Designing a nanobody against a HigA2-like protein

The target is a HigA2-like helix-turn-helix domain-containing protein from Cyanophyceae: MTMTQGGDNVFEDLGFGAEEAADLKARADLMIKLRRYILNQGLTTEQAAALLGETQRQINNLMNGEIDLFSVEKLINMLVKTRM

The starting nanobody, numbered sequentially along the chain: EVQLVESGGGLVQPGGSLRLSCAASGVDVSRLPSGWFRQAPGKGREFVATHIRFIYSTRTNYADSVKGRFTISRDNAGNSVYLQMNSLRAEDTAVYYCLFVNMGLPGGRGFIYYWGQGTQVTVSS

Predicted structure:
């Protein structure tokens, strides 16, 4: 097994077209920031749901990387709440 | 410890079929993007096929050169990805590598690609 670091946009490497790859990359980057915040703050699923204005199910989806359930706009709105 | 083992390669005549398998261990890959790449002698690695499971759908992408001939699939119960290769041609001769993509948390270094060791496919009469 060999490990390499992925390129600038992993979704282009995986065969997505440029516009869709850019959207998926933006979602992935925002989801990484939110997951990192939740972990760094030591938040439970319940605490994260309350803070971010989401259900616990959606927090689980976020932590599991379910990228198709989140738009960029929704993720930005969640991230803004980490600064309030 | 993550390990990826490809199998199913070999020598086959043009028009023949092969089924490649890649077994992952040491990690749950069910949520990770997966795929197959290949490398012919003197060339860089080339995208072949990917399989991404979203919660409500499955997305597969194929290189134009293999579309309609190759099918990627995954075993829901295990850590395996497969490539069914039909109607093989001489230009399909290459070492085939399986791939799983990890998000690379934490540290913000981006995504980490886990590659298998490769399995040789040779299409020759």
């Amino acid at each position: 097994m060999t490990m390499t670091q992925g390129g600038d946009n992993v979704f282009e490497d995986l065969g997505f077209g440029a516009e869709e790859a850019a959207d998926l990359k933006a979602r992935a980057d925002l989801m990484i920031k939110l997951r990192r915040y939740i972990l760094n703050q030591g938040l439970t699923t319940e605490q994260a749901a309350a803070l971010l204005g989401e259900t616990q199910r959606q927090i689980n989806n976020l932590m599991n990387g379910e990228i198709d359930l989140f738009s960029v706009e929704k993720l930005i709105n969640m991230l803004v709440k980490t600064r309030m | 410890e993550v390990q990826l083992v490809e199998s199913g390669g070999g020598l086959v005549q043009p028009g023949g079929s092969l089924r490649l398998s890649c077994a992952a261990s040491g990690v749950d890959v069910s949520r990770l993007p997966s795929g197959w790449f290949r490398q012919a002698p003197g060339k860089g690695r080339e995208f072949v096929a990917t399989h991404i499971r979203f919660i409500y759908s499955t997305r597969t992408n194929y290189a134009d050169s293999v579309k309609g001939r190759f099918t990627i699939s995954r075993d829901n119960a295990g850590n395996s990805v497969y490539l069914q290769m039909n109607s093989l041609r001489a230009e399909d001769t290459a070492v085939y590598y399986c791939l799983f993509v990890n998000m690379g948390l934490p540290g913000g270094r981006g995504f980490i690609y886990y590659w298998g060791q490769g399995t040789q496919v040779t299409v020759s009469s």

All structures and binding changes here are computed predictions, not measurements.

The first design changes the binder's I55->V in CDR2 and L99->R in CDR3. Predicted affinity is compromised. I55 lies against target E66 and L69, with a backbone hydrogen bond to D68, while the shorter valine keeps only L69. R99 gives up a faint touch on target L14. Either change could be responsible, and the start remains the running best.

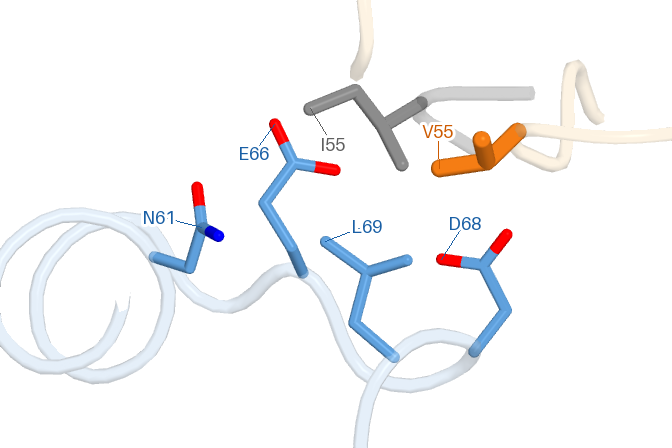
I55->V near target N61, E66, D68 and L69, with the old side chain gray, the new one orange and target residues blue. Only one of the repeated predictions is pictured each time, with dashes for its possible hydrogen bonds; the text follows the consensus of the predictions, so the two can differ.

Next come V101->F, G107->E and Y113->L in CDR3. The predicted outcome for engagement is a large loss, with no reliable pose. V101 only grazes target V10 and L14, and G107 grazes R36. Y113, though, covers target G6 and V10 and hydrogen-bonds to D13. Leucine lacks its ring and hydroxyl, making that change a plausible but unisolated cause.

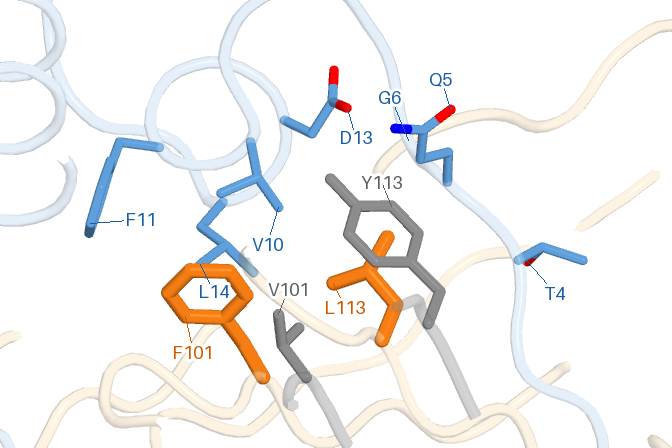
Y113->L and V101->F near target T4, G6, V10, D13 and L14.

For P33->V in CDR1, the model expects binding to fall sharply and cannot place the binder with confidence. Proline's light contact with target L14 hardly explains this. Perhaps its rigid ring shapes the loop.

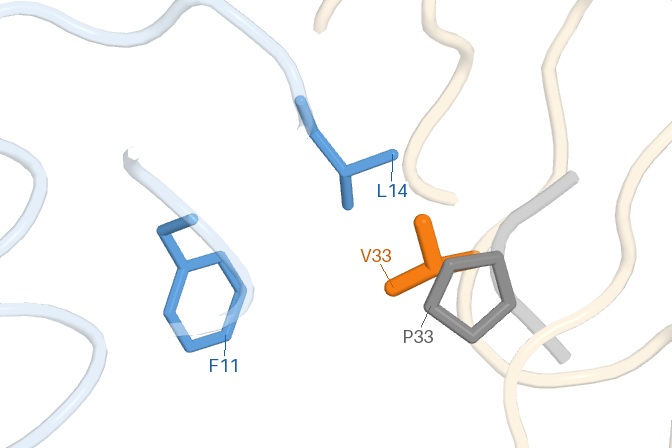
P33->V near target F11 and L14.

With F54->V in CDR2 plus G107->A and Y113->L, predicted affinity is badly compromised and the pose uncertain. F54 rests against target I67 and D68, so two interface rings become smaller aliphatic groups at once. Both designs containing Y113->L fare poorly, though neither tests it alone.

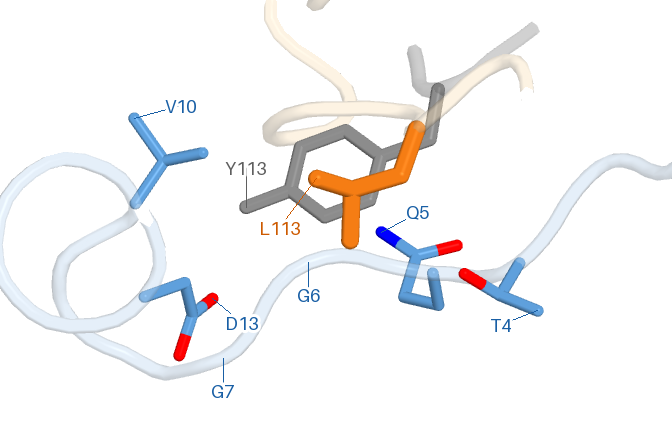
Y113->L near target T4, G6, V10 and D13.

T50->E in CDR2 brings a large predicted loss of engagement, leaving no dependable pose. Threonine touches target L14 and hydrogen-bonds to its backbone. Glutamate is longer and cannot normally donate that bond, so it probably suits this snug spot poorly.

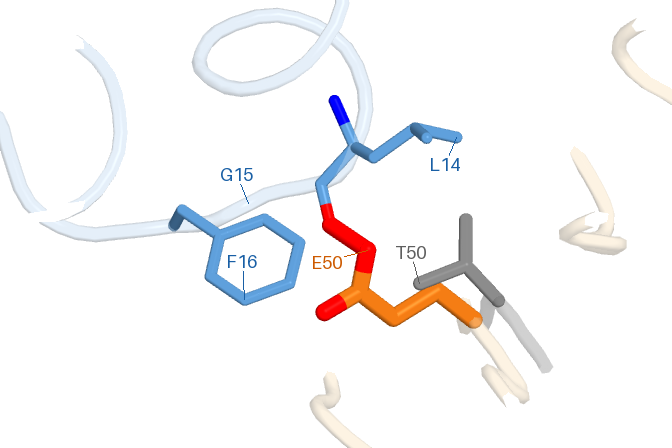
T50->E near target L14, G15 and F16.

For F111->Y and I112->R in CDR3, the model expects binding to fall. F111 nestles against target V10, F11 and A28. Tyrosine gains a hydrogen bond to D29 but loses F11 and A28, while R112 keeps target M3 and loses Q5. Elsewhere, CDR2 gains contacts with target E66 and D68, and binder N61 lets go of L14 and G15. The new polar contacts apparently fail to cover the losses.

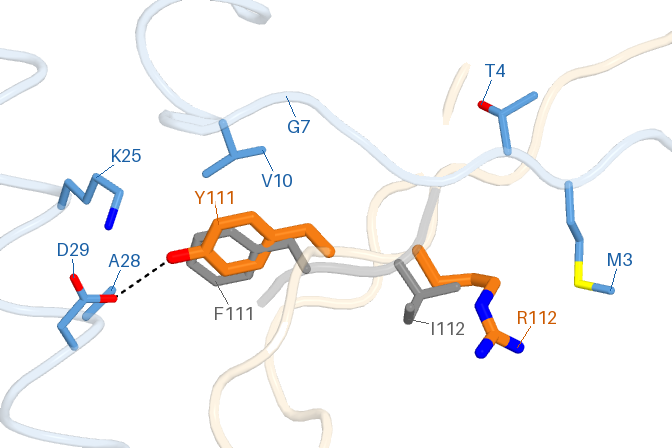
F111->Y and I112->R near target M3, V10, A28 and D29.

Combining L99->W, V101->L and G108->R in CDR3 leaves predicted affinity severely compromised, with no trustworthy pose. The originals only skim the target: L99 at L14, V101 at V10 and L14, and G108 at R36. All three replacements are bigger, so crowding is possible, but the contacts do not settle it.

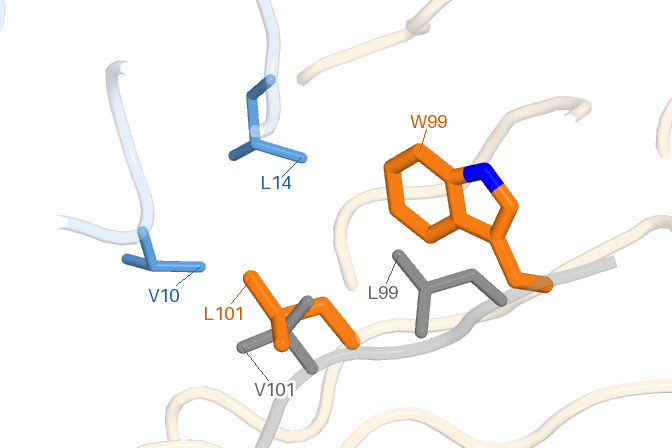
V101->L and L99->W near target V10 and L14.

The predicted outcome of R31->K in CDR1 with L99->R is a large loss, and the pose is unresolved. R31 brushes target N64 and E66, and lysine preserves its charge. L99->R still allowed a pose alongside I55->V, so R31->K may contribute, though such slight contacts explain little.

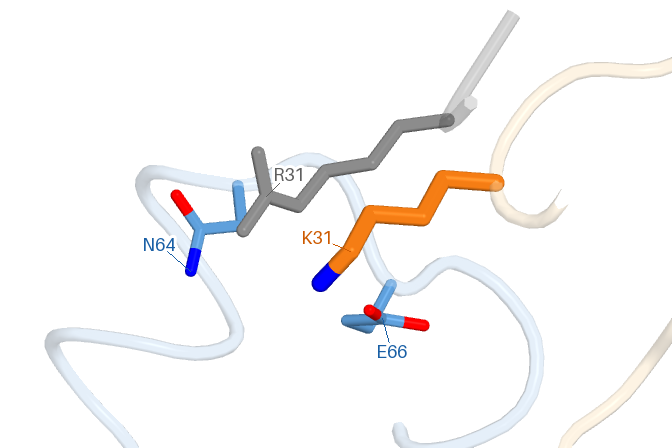
R31->K near target N64 and E66.

For F54->H and S57->R in CDR2 with Y114->S in CDR3, the model expects binding to drop steeply and finds no convincing pose. Serine removes the ring lying against target M1 and M3, histidine makes the contact at I67 more polar, and arginine adds bulk near D68. Their effects cannot be separated.

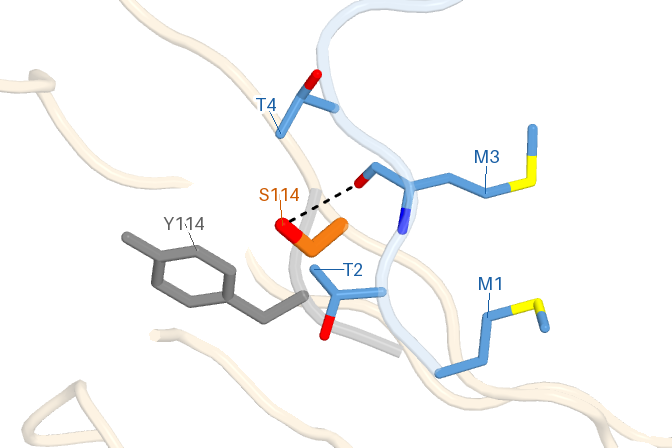
Y114->S near target M1, T2, M3 and T4.

With L105->W and I112->Y in CDR3, predicted affinity improves. Leucine only skims target I32 and R35, whereas tryptophan settles against R35, whose long side chain suits a broad ring. Y112 trades firm contact with target M3 and Q5 for light touches on T4, Q5 and G6, and binder F111 gains target K25. Both changes are carried forward in the new running best.

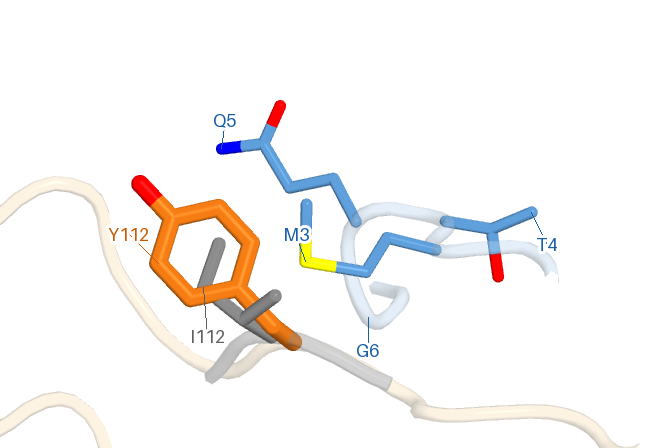
I112->Y near target M3, T4, Q5 and G6.

Building on that, F54->M, L99->G and Y113->R give a large predicted loss of engagement and no credible pose. Flexible side chains replace the rings at target I67 and V10, and glycine removes a side chain near L14. Arginine could in principle pair with target D13, but that possibility does not rescue this combination.

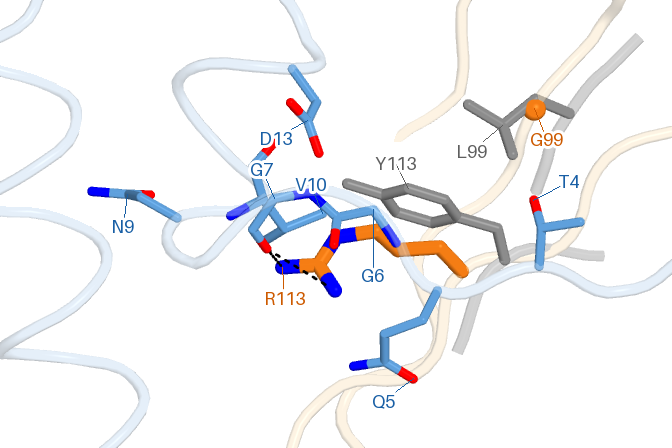
Y113->R and L99->G near target T4, G6, V10 and D13.

For T50->Y with Y112->R, the model expects binding to fall sharply, again without a settled pose. Tyrosine may be too bulky for threonine's place against target L14, consistent with the glutamate result. The arginine, replacing a ring beside target T4 to G6, could also contribute.

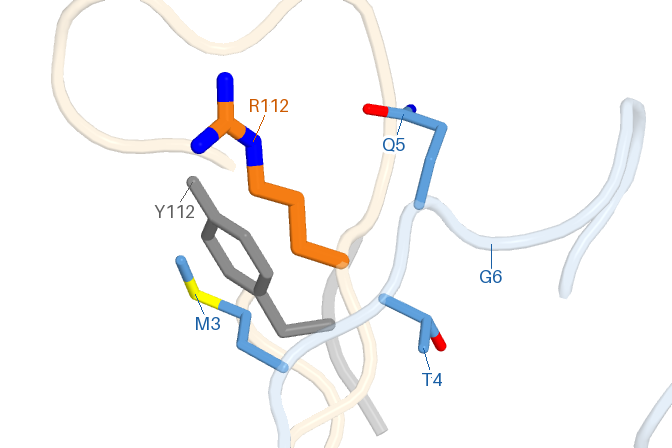
Y112->R near target M3, T4, Q5 and G6.

Y112->K alone leaves predicted affinity badly compromised. Lysine still brushes target T4 and Q5, but neighbouring binder F111 loses its backbone hydrogen bond to G6, and binder N61 loses its bond to L14. New links from binder S57 and R59 to target D68 do not compensate. Position 112 may matter mostly by holding its neighbours in place.

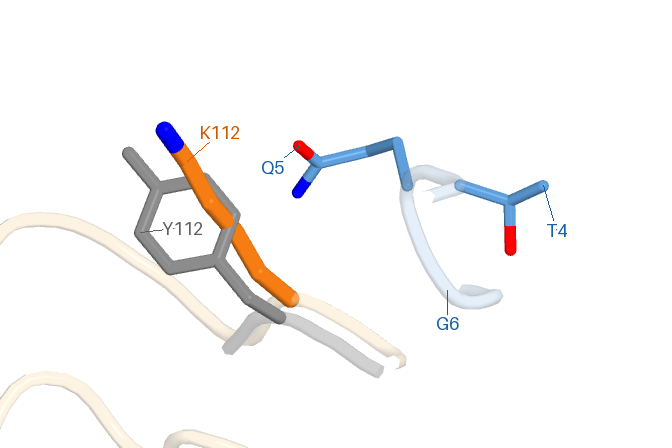
Y112->K near target T4, Q5 and G6.

The reversion W105->L produces a predicted loss of engagement. Firm contact with target R35 fades to a graze. This isolates the tryptophan and shows that it helps in the model, probably through its larger flat surface, so W105 stays.

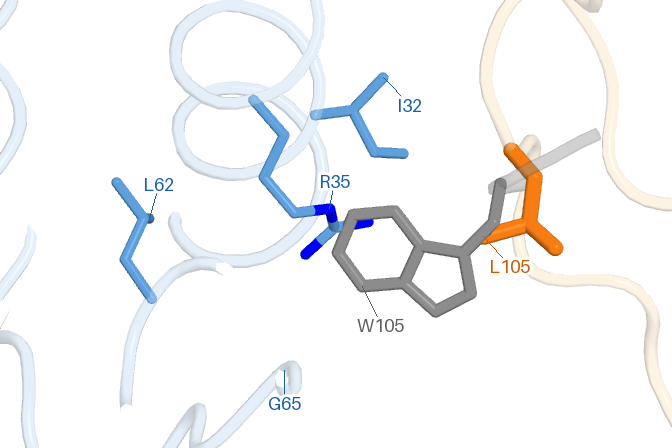
W105->L near target I32, R35, L62 and G65.

For F54->R, the model expects binding to fall a long way. Arginine forms a salt bridge with target D68 but abandons I67. Binder M103 also loses target F11, while T50 gains F16. Hydrophobic contact here seems worth more than a charge pair, which fits the poor designs containing valine, histidine or methionine at 54.

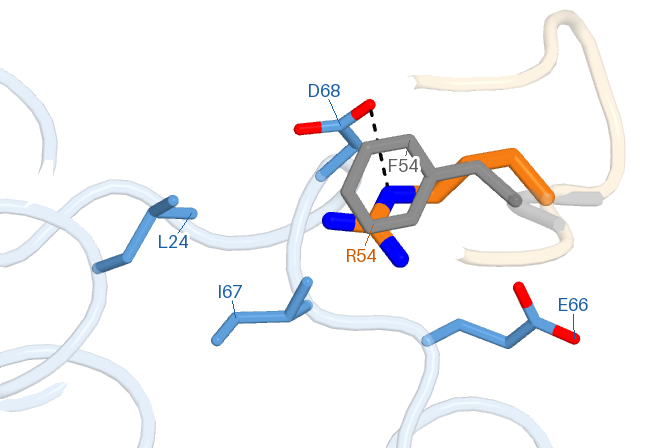
F54->R near target L24, E66, I67 and D68.

With I55->K, predicted affinity improves. Lysine keeps isoleucine's contacts with target E66 and L69 and adds a hydrogen bond to target N61, despite approaching the like-charged target R57. Reach and a polar tip probably help, given that the shorter valine lost E66. This becomes the running best.

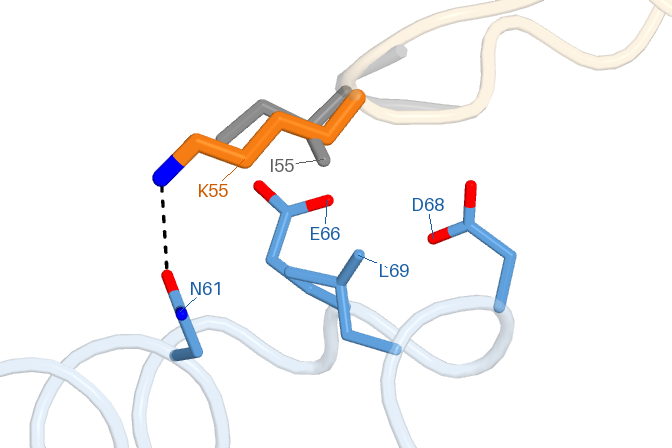
I55->K near target N61, E66, D68 and L69.

The predicted outcome of R59->N in CDR2 is a loss of engagement. Asparagine still touches target F16 but cannot keep arginine's salt bridge with E20. That missing charge pair is the likely cause, and R59 stays.

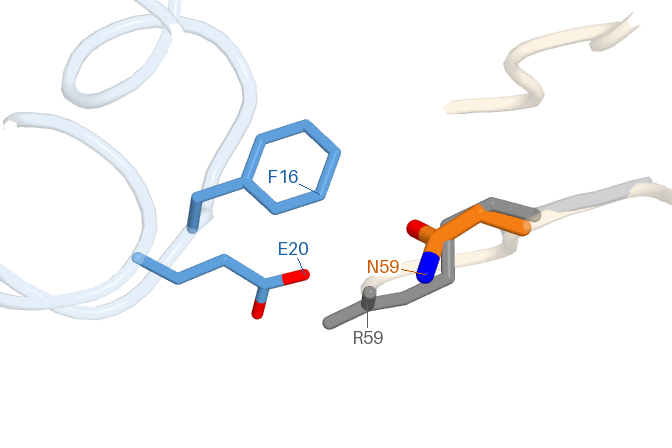
R59->N near target F16 and E20.

For V29->I in CDR1, R53->K in CDR2 and P106->L in CDR3, the model expects binding to rise. Positions 29 and 53 have no lasting target contact before or after. Proline touches target L39, whereas leucine sits among A28, M31, I32, G65 and I67, a largely hydrophobic patch. Binder P33, M103 and W105 gain target L14, V10 and M31 respectively, while R31 loses N64 and its E66 salt bridge, and V101 loses L14. L106 is the likeliest contributor, though it is not isolated. All three changes enter the running best.

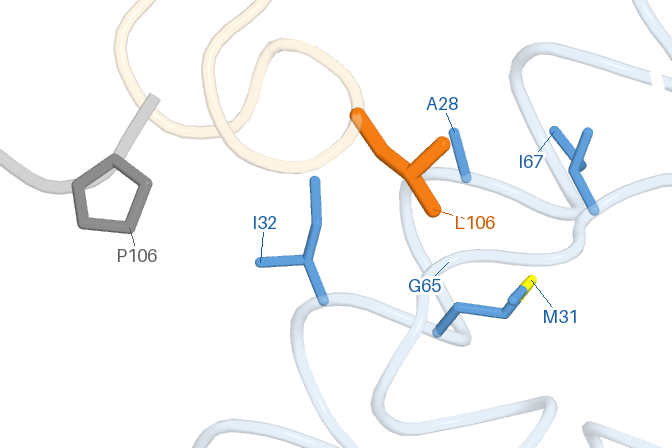
P106->L near target A28, M31, I32, G65 and I67, with the old binder laid onto the new pose.

With I52->V in CDR2, predicted affinity is essentially unaltered. Both side chains rest against target F16, so the extra carbon appears dispensable. The running best keeps I52.

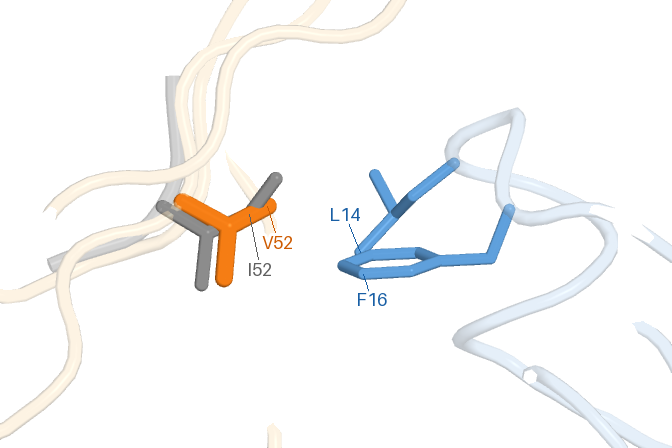
I52->V near target L14 and F16.

The best design overall carries V29->I, R53->K, I55->K, L105->W, P106->L and I112->Y. It has a confidently modelled interface and is predicted to bind far better than the start: EVQLVESGGGLVQPGGSLRLSCAASGVDISRLPSGWFRQAPGKGREFVATHIKFKYSTRTNYADSVKGRFTISRDNAGNSVYLQMNSLRAEDTAVYYCLFVNMGWLGGRGFYYYWGQGTQVTVSS

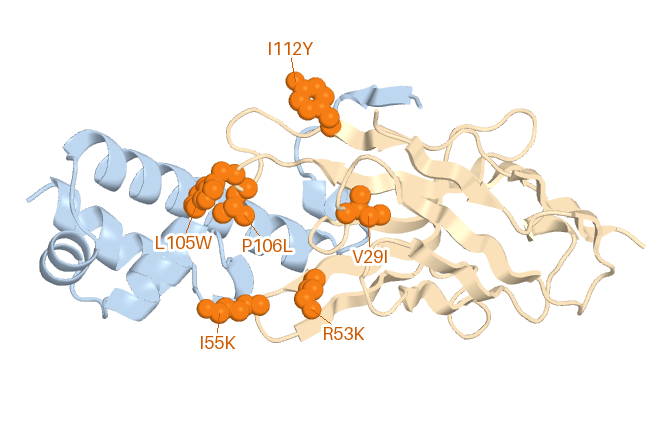
The whole final complex, with the target pale blue, the binder pale orange and side chains that differ from the start as orange spheres.

The predictions favor a binder that pairs with the target's N-terminal strand and covers the hydrophobic surfaces nearby. Binder F111, Y113 and W115 make backbone hydrogen bonds to target G6, T4 and T2. Aromatic side chains from 111 to 115 line this stretch, with Y113 also bonding to target D13, although only Y112 is tested by itself. Against the helical patch around target M31, I32 and R35, the predictions favor tryptophan at 105, joined in the best design by leucine at 106.

In CDR2, they favor a small hydrogen-bond donor at 50 for the target's L14 backbone, isoleucine or valine at 52 against F16, and phenylalanine at 54 against I67. Lysine at 55 reaches target N61, and arginine at 59 pairs with E20.

They weigh against bulk or negative charge at binder position 50, lysine at 112, and trading the ring at 54 for a salt bridge. Lightly contacting residues are not automatically free to change either, as binder P33 shows.